The surface covered by this binder, on an anti-anti-sigma factor from Pseudonocardia, was a largely hydrophobic patch formed by two helices and their neighbouring loops, with charged side chains around its rim. A 67-residue minibinder lay against it, mainly through its second and third helices.

The target: MPESSRLPDPGRPSGRGVRLRVTHLHPRPDVAVVAPVGEMDSVGAPAVADRVRELVGCCECLVLDMRRVTFLDAGGIHALLDGARAARAVTTRLLVVGLDPAFHRVLRICGVESELTLTGVADGERAAGVPLPAPDDDLPDTDPPETDLPETKRPDTDRPVAGA

The starting binder: SDENRARIVENEARLLEYIREFPDDPNTDELIEYFNDAVEQRGASLERGLRGLESLFDLLFELRRRR

A model of the two together, with the target as the first chain:
Amino acid sequence: MPESSRLPDPGRPSGRGVRLRVTHLHPRPDVAVVAPVGEMDSVGAPAVADRVRELVGCCECLVLDMRRVTFLDAGGIHALLDGARAARAVTTRLLVVGLDPAFHRVLRICGVESELTLTGVADGERAAGVPLPAPDDDLPDTDPPETDLPETKRPDTDRPVAGA
Amino acid sequence: SDENRARIVENEARLLEYIREFPDDPNTDELIEYFNDAVEQRGASLERGLRGLESLFDLLFELRRRR
């Protein structure tokens, strides 16, 4: 892959009406991070599974950052399990990071929690060797401040040394 | 709302169907607690919980049949 593929991918839209966006990045040549944002259901979740499958052959560790996933149903759980099977088949470590405790509970009820490697954010950052992105897609939209004027009104009492 | 009440009743029927069809499931008590927690929510949290419950039952029936 060209070295430009090490930059964050802005995400591939999963299709019309889908409430999920999937981004990924390669913080190191042997590590990939996939970060879904939104709802992982039967409509959106296949895009996550596809991205994981595309990446597991190219890395030793893949981090699936679930911190910005707001809904997880059967389709999403299948995508997680399919990703884990794909990673296991090629001996890539798949780490599922930042899963909401409510989703942990669902995995336990279904009896599939042990098929995944569920870790905290710190363990995922340790495995990736880089900080994971902050989950900030819900930040309020704020106008930039316009109150700090430049200091151009100061008279000739404090002139910078002109190197020019 | 009347729609959410109808969904609660439908999910309750599915819970009873699951317990009857799979009486040996070791996670039944936790499933019942999860159901109760979801239906005690209000507003948007209730609607999310009901969507989750509906999907969970589909998955549970599927997983038991695939084994």
């Amino acid at each position: 892959m060209p070295e430009s593929s090490r930059l964050p991918d802005p995400g591939r839209p999963s299709g019309r009406g889908v409430r999920l966006r999937v981004t990924h990045l390669h913080p190191r040549p042997d590590v990939a991070v996939v970060a879904p944002v939104g709802e992982m259901d039967s409509v959106g979740a296949p895009a996550v599974a596809d991205r994981v499958r595309e990446l597991v052959g190219c890395c030793e560790c893949l981090v699936l950052d679930m911190r910005r996933v707001t809904f997880l149903d059967a389709g999403g759980i299948h995508a997680l399990l399919d990703g884990a099977r794909a990673a296991r088949a090629v001996t890539t470590r798949l780490l599922v990071v930042g899963l909401d405790p409510a989703f942990h509970r669902v995995l336990r009820i279904c009896g599939v929690e042990s098929e995944l490697t569920l870790t905290g954010v710190a363990d995922g950052e340790r495995a990736a060797g880089v900080p994971l992105p902050a989950p900030d897609d819900d930040l309020p939209d704020t106008d930039p401040p316009e109150t700090d004027l430049p200091e151009t009104k100061r008279p000739d009492t404090d002139r910078p040394v002109a190197g020019a | 709302s009347d729609e959410n009440r109808a969904r609660i009743v439908e999910n309750e029927a599915r819970l009873l169907e699951y317990i009857r069809e799979f009486p040996d499931d070791p996670n039944t008590d936790e499933l019942i607690e999860y159901f109760n927690d979801a239906v005690e929510q209000r507003g948007a949290s209730l609607e999310r919980g009901l969507r989750g419950l509906e999907s969970l039952f589909d998955l549970l029936f599927e997983l038991r049949r695939r084994r």

Every structure and outcome here was computed, and none was measured. Each step made substitutions in the baseline, meaning the best design up to that point.

## Step 1: Glu30Trp + Tyr34Thr

In the binder's second helix, Glu30 formed a salt bridge with target Arg108, while Tyr34 lay against target Arg105, Val106 and Ile109. Replacing both was expected to hurt greatly. The variant could not be placed reliably on the target, so its contacts were unknown. Losing a charge pair and a broad aromatic surface together may have been too costly.

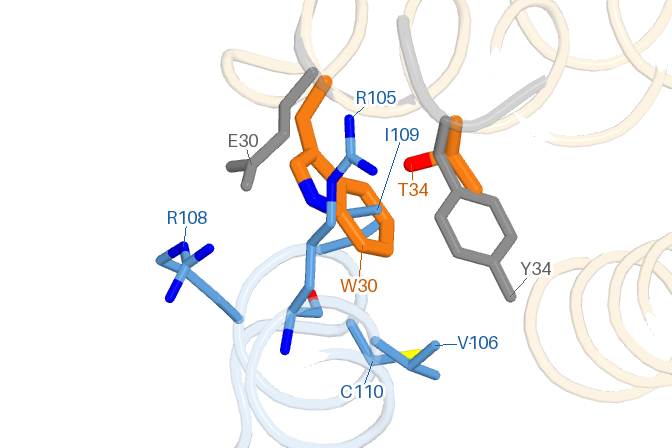
Glu30Trp + Tyr34Thr overlaid on the earlier pose, with old side chains gray, new ones orange, and target residues, including Arg105, Arg108 and Ile109, blue. Throughout, dashed lines are the polar contacts of just the one model drawn; only those that persist from model to model count as bonds in the text.

## Step 2: Gln41Leu + Gly52Gln

The binder's Gln41, in a loop, had no lasting contact with the target, and Gly52, in the third helix, only grazed target Phe71. The modelled interface improved, and this variant became the baseline. Leu41 stayed out of contact, but Gln52 rested against the Phe71 ring. Adding a side chain where glycine had none was the likelier cause, though neither substitution was tried alone.

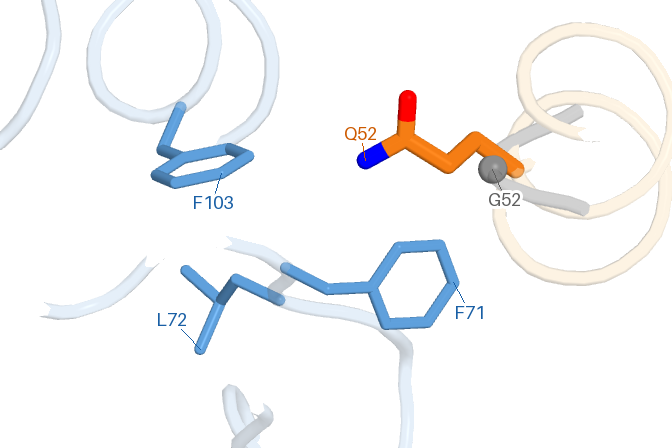
Gly52Gln beside target Phe71, Leu72 and Phe103.

## Step 3: Arg51Ile + Gln52Leu

The binder's neighbouring Arg51 and Gln52 both leaned on target Phe71. With hydrophobic replacements, the design was predicted to bind more weakly. Leu52 reached target Phe71 and Asp73, but Ile51 fell out of contact, suggesting that a short, branched side chain could not stand in for arginine.

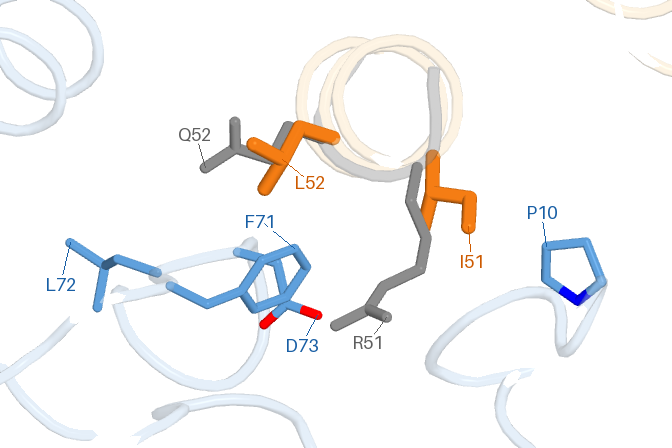
Arg51Ile + Gln52Leu near target Phe71, Leu72 and Asp73, with the old binder overlaid on the new pose.

## Step 4: Arg51Met + Leu60Glu

Along the binder's third helix, Arg51 touched target Phe71, and Leu60 sat against target Ile109 and Cys110. The modelled interface deteriorated sharply. Met51 only brushed the ring, and binder Arg48 lost its hydrogen bond to the backbone of target Thr70. Glu60 kept leucine's partners and hydrogen-bonded to the Cys110 backbone, but that probably could not repay the cost of drawing a charge out of water onto a nonpolar patch.

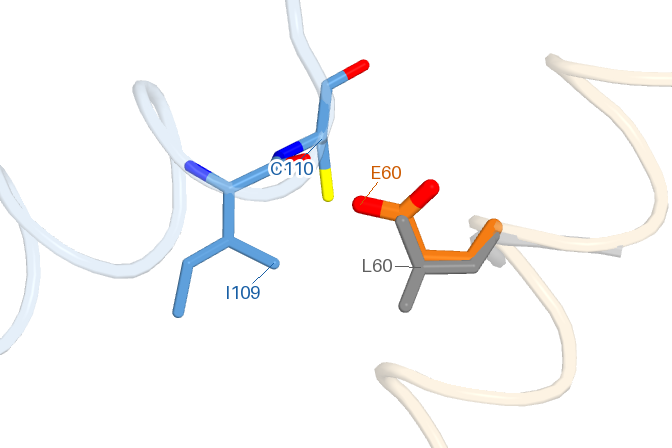
Leu60Glu with target Ile109 and Cys110.

## Step 5: Glu30Met + Leu63Tyr

Binder Glu30 touched target Arg105 and Ile109 and paired with Arg108, while Leu63, late in the third helix, skimmed target Cys110 and Val112. These substitutions were expected to hurt. Tyr63 settled against Val112, and Met30 still met Arg108 and Ile109, but the salt bridge and the Arg105 contact were gone. An acid seemed better suited to a site flanked by arginines.

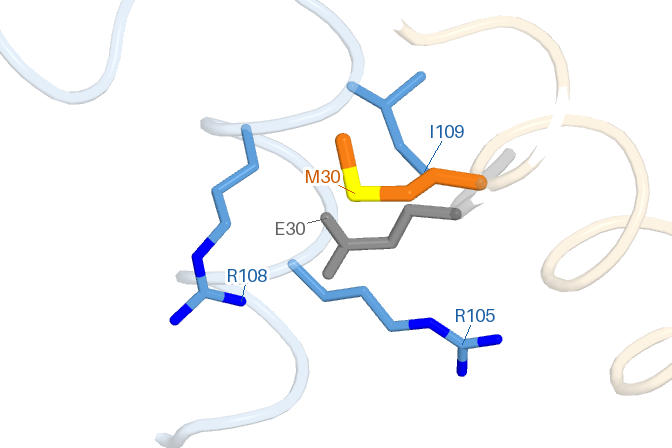
Glu30Met among target Arg105, Arg108 and Ile109.

## Step 6: Arg51Phe + Arg66Val

Binder Arg51 rested on target Phe71, whereas Arg66, near the binder's end, had no stable partner. The prediction was for weaker binding. Phe51 kept the contact with Phe71, but the binder shifted on the target. Ring against ring was apparently no replacement for a long, flexible, positive side chain.

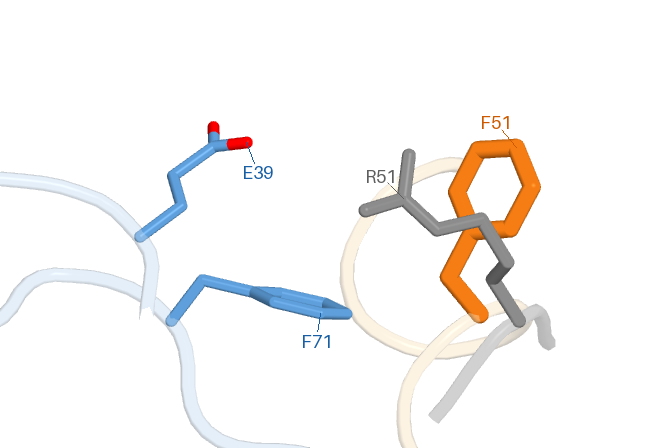
Arg51Phe next to target Glu39 and Phe71.

## Step 7: Tyr34Leu + Leu59Phe

Binder Tyr34 covered target Arg105, Val106 and Ile109, and Leu59, in the third helix, sat among target Ala74, Ile77, His78 and Cys110. This variant was predicted to bind more tightly, and both substitutions were carried forward.

Leu34 gave up Val106 and Phe59 gave up Ile77, each keeping its other partners. Binder Leu56 now met Val106, and binder Arg64 hydrogen-bonded to the Ile109 backbone. Meanwhile, binder Glu62 lost its hydrogen bond to His78, and binder Arg51 came near the like charge of target Arg19. Shrinking one side chain and enlarging the other may have seated the helices better overall.

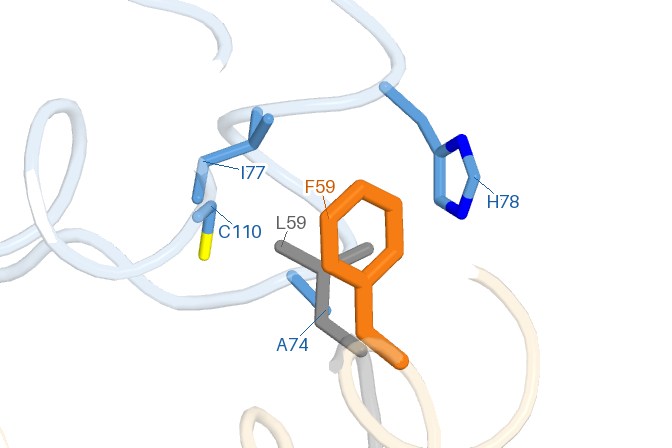
Leu59Phe amid target Ala74, Ile77, His78 and Cys110.

## Step 8: Leu31Thr + Arg51Lys

In the new baseline, Leu31 of the second helix touched target Ile109, and Arg51 lay on target Phe71 while forming salt bridges with target Glu39 and Asp41. The modelled interface deteriorated. Thr31 scarcely reached Ile109, Lys51 kept Phe71 and Asp41 but lost Glu39, and binder Asn27 no longer rested on target Arg108. Lysine preserves the charge, but its compact tip may bridge neighbouring acids less well than arginine's broad one.

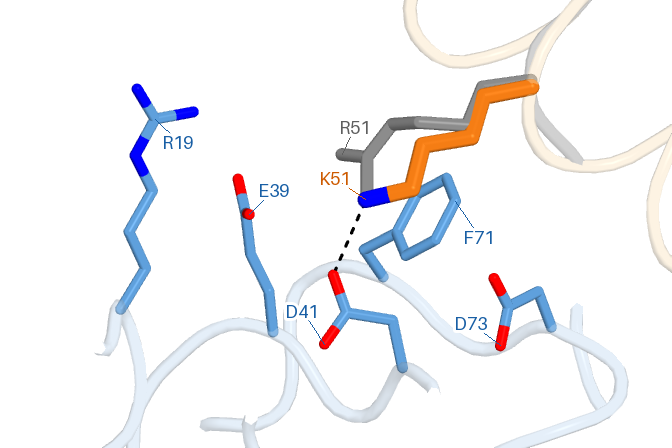
Arg51Lys with target Arg19, Glu39, Asp41 and Phe71.

## Step 9: Gln52Asp + Ser55Arg

Binder Gln52 and Ser55 touched target Phe71 and Asp73 and hydrogen-bonded to the target backbone at Leu72 and Ala74, respectively. The charged replacements were expected to hurt severely. No dependable bound arrangement emerged. Aspartate lacks glutamine's reach and hydrogen-bond donor, and arginine may have been too large for serine's place.

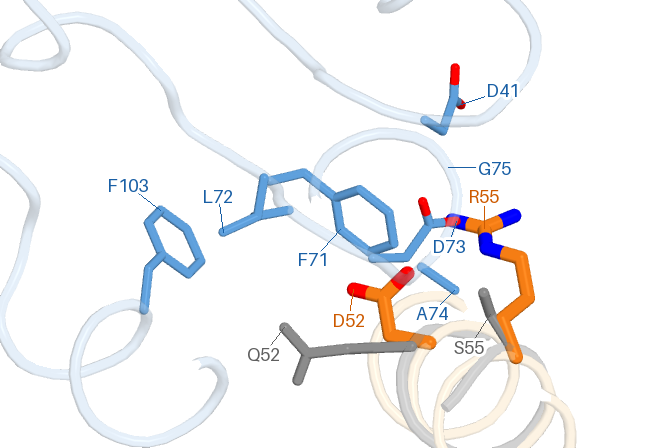
Gln52Asp + Ser55Arg overlaid on the earlier pose, near target Phe71, Leu72, Asp73 and Ala74.

## Step 10: Leu31Val + Leu34Ala

The binder's Leu31 and Leu34 both pressed on target Ile109, with Leu34 also meeting target Arg105. Predicted binding became much weaker. Val31 still touched Ile109, but Ala34 retained only Arg105. Binder Asn27 also stopped resting on target Arg108, and binder Arg64 lost its hydrogen bond. The smaller side chains probably loosened the fit around Ile109.

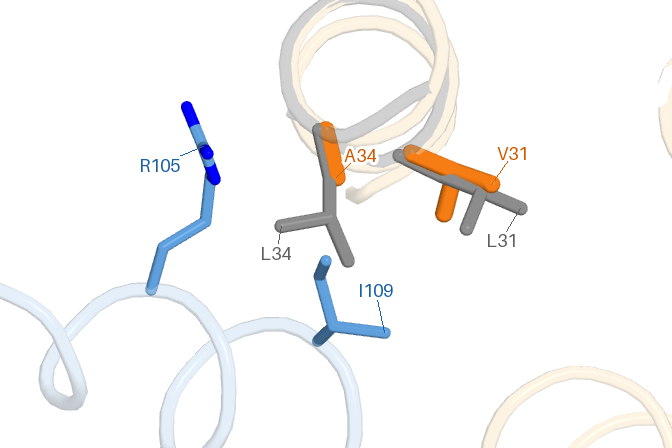
Leu31Val + Leu34Ala by target Arg105 and Ile109, with the old binder overlaid on the new pose.

## Step 11: Asn27Gln + Gln52Trp

Asn27, in a binder loop, touched target Arg108 and Ile109 and hydrogen-bonded to the Arg108 backbone, while Gln52 engaged target Phe71 and Leu72. Enlarging both was expected to hurt. Trp52 added target Asp73 and Val106, but the binder shifted, Gln27 lacked the backbone bond, and binder Arg51 lost its salt bridge to target Glu39. Local gains seemingly came at the expense of polar contacts elsewhere.

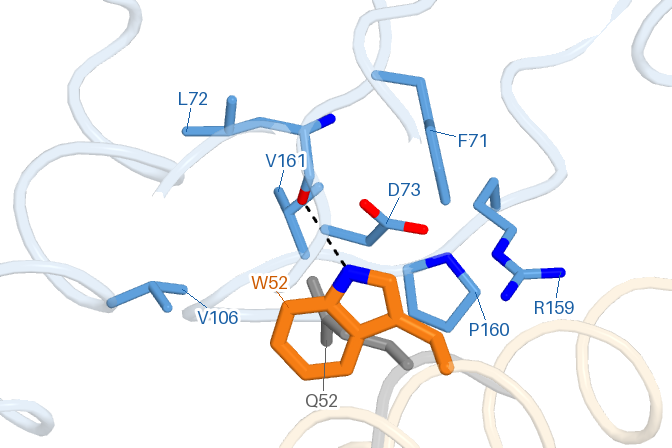
Gln52Trp near target Phe71, Leu72, Asp73 and Val106, with the old binder overlaid on the new pose.

## Step 12: Asn27Asp + Leu34Phe

Binder Asn27 held the backbone of target Arg108, and Leu34 lay across target Arg105 and Ile109. The variant was predicted to bind more weakly. Phe34 added target Val106, recreating the original tyrosine's contacts, while Asp27 lost the hydrogen bond and only skirted the target. A plausible reason was that aspartate, unlike asparagine, cannot donate a hydrogen bond to a backbone carbonyl.

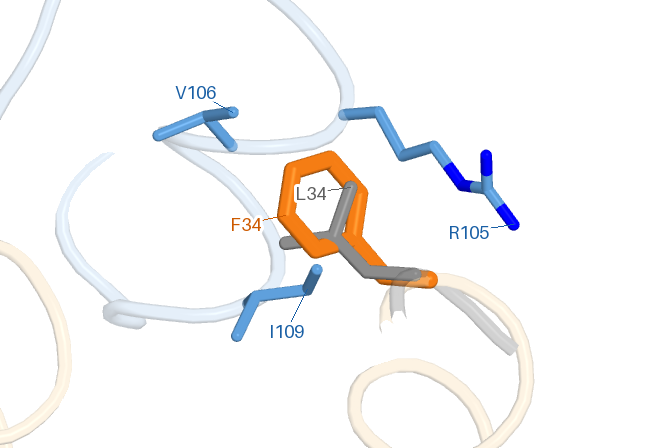
Leu34Phe against target Arg105, Val106 and Ile109, with the old binder overlaid on the new pose.

## Step 13: Phe59Tyr + Arg64Thr

In the binder's third helix, Phe59 contacted target Ala74, His78 and Cys110, and Arg64 bonded to the backbone of target Ile109. Predicted binding was essentially unchanged, so the baseline stayed. Tyr59 kept the same partners, Thr64 lost contact, and binder Leu60 left Cys110. A new salt bridge from binder Glu33 to target Arg105 may have offset those losses.

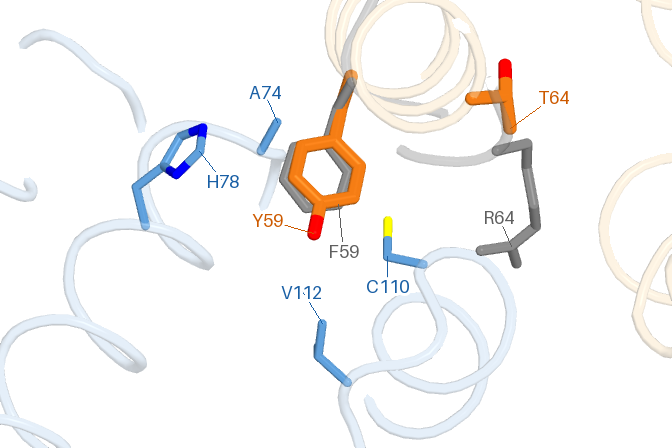
Phe59Tyr + Arg64Thr near target Ala74, His78, Cys110 and Val112, with the old binder overlaid on the new pose.

## Step 14: Ala44Tyr + Phe59Gly

Ala44, early in the binder's third helix, had no regular target partner, whereas Phe59 lay against target Ala74, His78 and Cys110. The modelled interface deteriorated greatly. Neither new residue engaged the target, although binder Arg48 and Leu56 gained contacts with target Thr70 and Ala74, respectively. Removing the ring probably left a gap, and glycine also tends to destabilize helices.

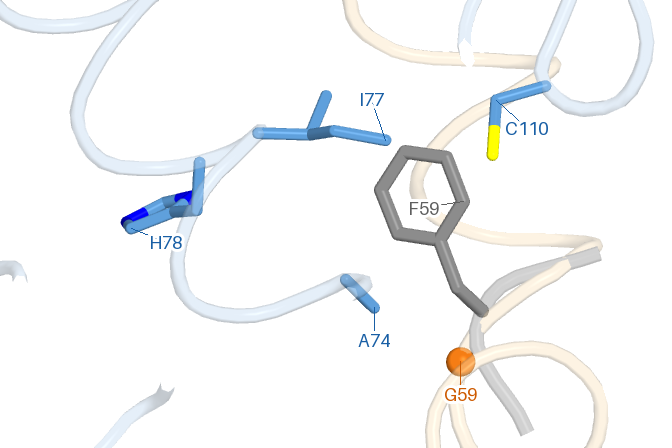
Phe59Gly with target Ala74, Ile77, His78 and Cys110.

## Step 15: Leu34Ile + Arg51Glu

Binder Leu34 touched target Arg105 and Ile109, and Arg51 paired with target Glu39 and Asp41. This combination was expected to hurt badly. Ile34 lost Ile109, Glu51 made no salt bridges, and binder Asn27 let go of target Arg108. Placing an acid near the target's acids likely caused repulsion, and isoleucine's different branching may have added to the damage.

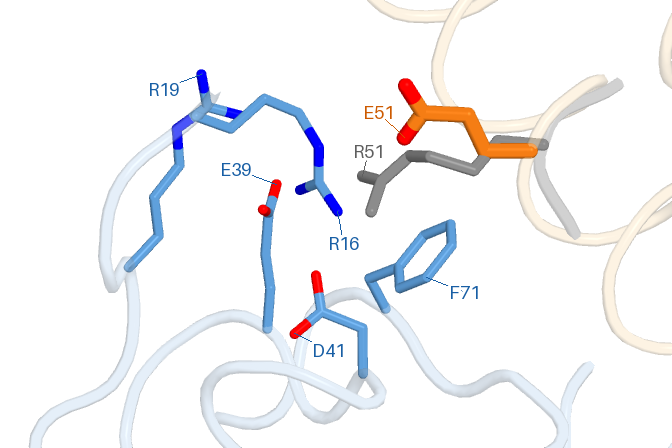
Arg51Glu near target Arg19, Glu39, Asp41 and Phe71.

## Step 16: Leu56Phe + Arg64Pro

From the binder's third helix, Leu56 met target Val106, and Arg64 bonded to the backbone of target Ile109. The design was predicted to bind far more weakly. Phe56 spread onto target Asp73, Ala74, Ile77 and Cys110, yet Pro64 lost contact, and binder Asn27 and Glu30 no longer nestled against target Arg108. The ring may have crowded the interface, or proline may have disrupted the end of the helix.

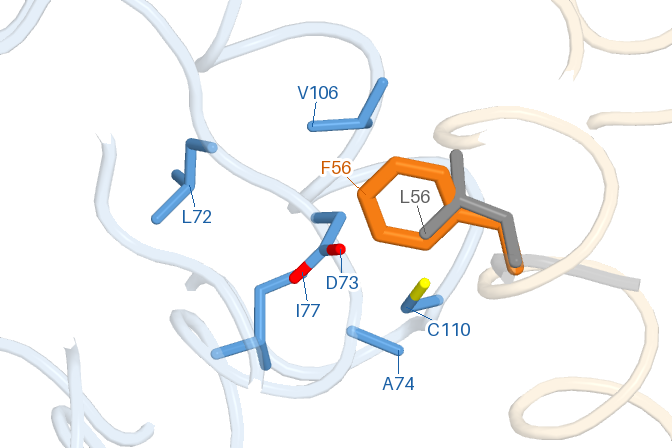
Leu56Phe among target Asp73, Ala74, Ile77, Val106 and Cys110.

## Step 17: Gly43Asn + Leu60Phe

Gly43, in a binder loop, made no persistent target contact, while Leu60 rested on target Ile109 and Cys110. The modelled interface deteriorated steeply. Asn43 remained out of contact, Phe60 kept only Ile109, and binder Asn27 lost its hold on target Arg108 and Ile109. The rigid ring may have fitted poorly, though losing a flexible loop glycine could also have mattered.

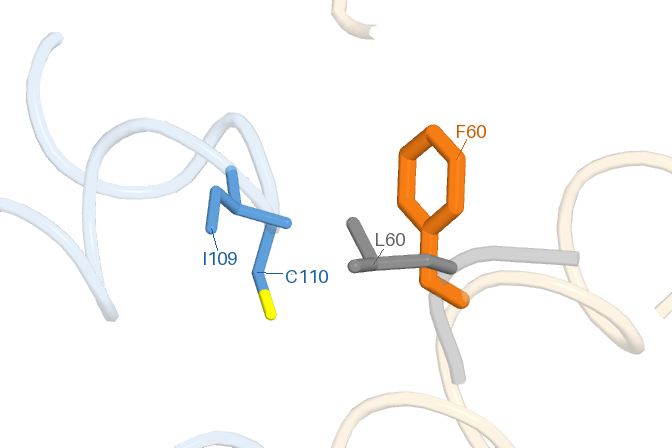
Leu60Phe beside target Ile109 and Cys110.

## The resulting design

The best design came from step 7 and carried Tyr34Leu + Gln41Leu + Gly52Gln + Leu59Phe. Its interface was modelled with confidence, and it was predicted to bind far more tightly than the starting binder.

Its sequence: SDENRARIVENEARLLEYIREFPDDPNTDELIELFNDAVELRGASLERGLRQLESLFDFLFELRRRR

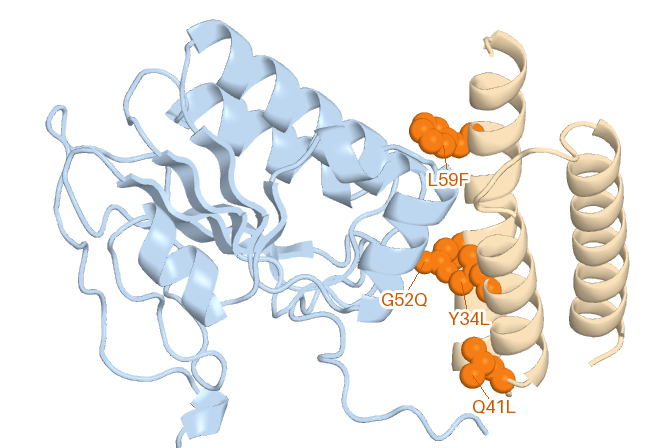
The whole final complex, with the target pale blue, the binder pale orange, and side chains that differ from the start as orange spheres.

Because substitutions came in pairs, preferences at single positions remained inferences. On the target's hydrophobic patch around Val106, Ile109 and Cys110, the predictions favored leucines at binder positions 31, 34, 56 and 60. They favored an aromatic ring at binder position 59, facing target Ala74 and His78, where phenylalanine and tyrosine both appeared to serve.

Around the rim, they favored complementary charges: binder Glu30 against target Arg108, and binder Arg51 against target Glu39 and Asp41. Binder Asp37 also paired with target Arg105, though it was never varied. Neutral polar side chains, the binder's Asn27, Gln52 and Ser55, suited the target's exposed backbone, while the hydrogen bond from binder Arg64 seemed replaceable.

The predictions argued against variants that replaced the binder's Arg51, trimmed its hydrophobic core, put charges at its positions 52, 55 or 60, or introduced glycine or proline into its third helix. Nor did they reward bulk as such: variants with rings at binder positions 52, 56 or 60 all lost contacts elsewhere, even when the ring itself touched more of the target.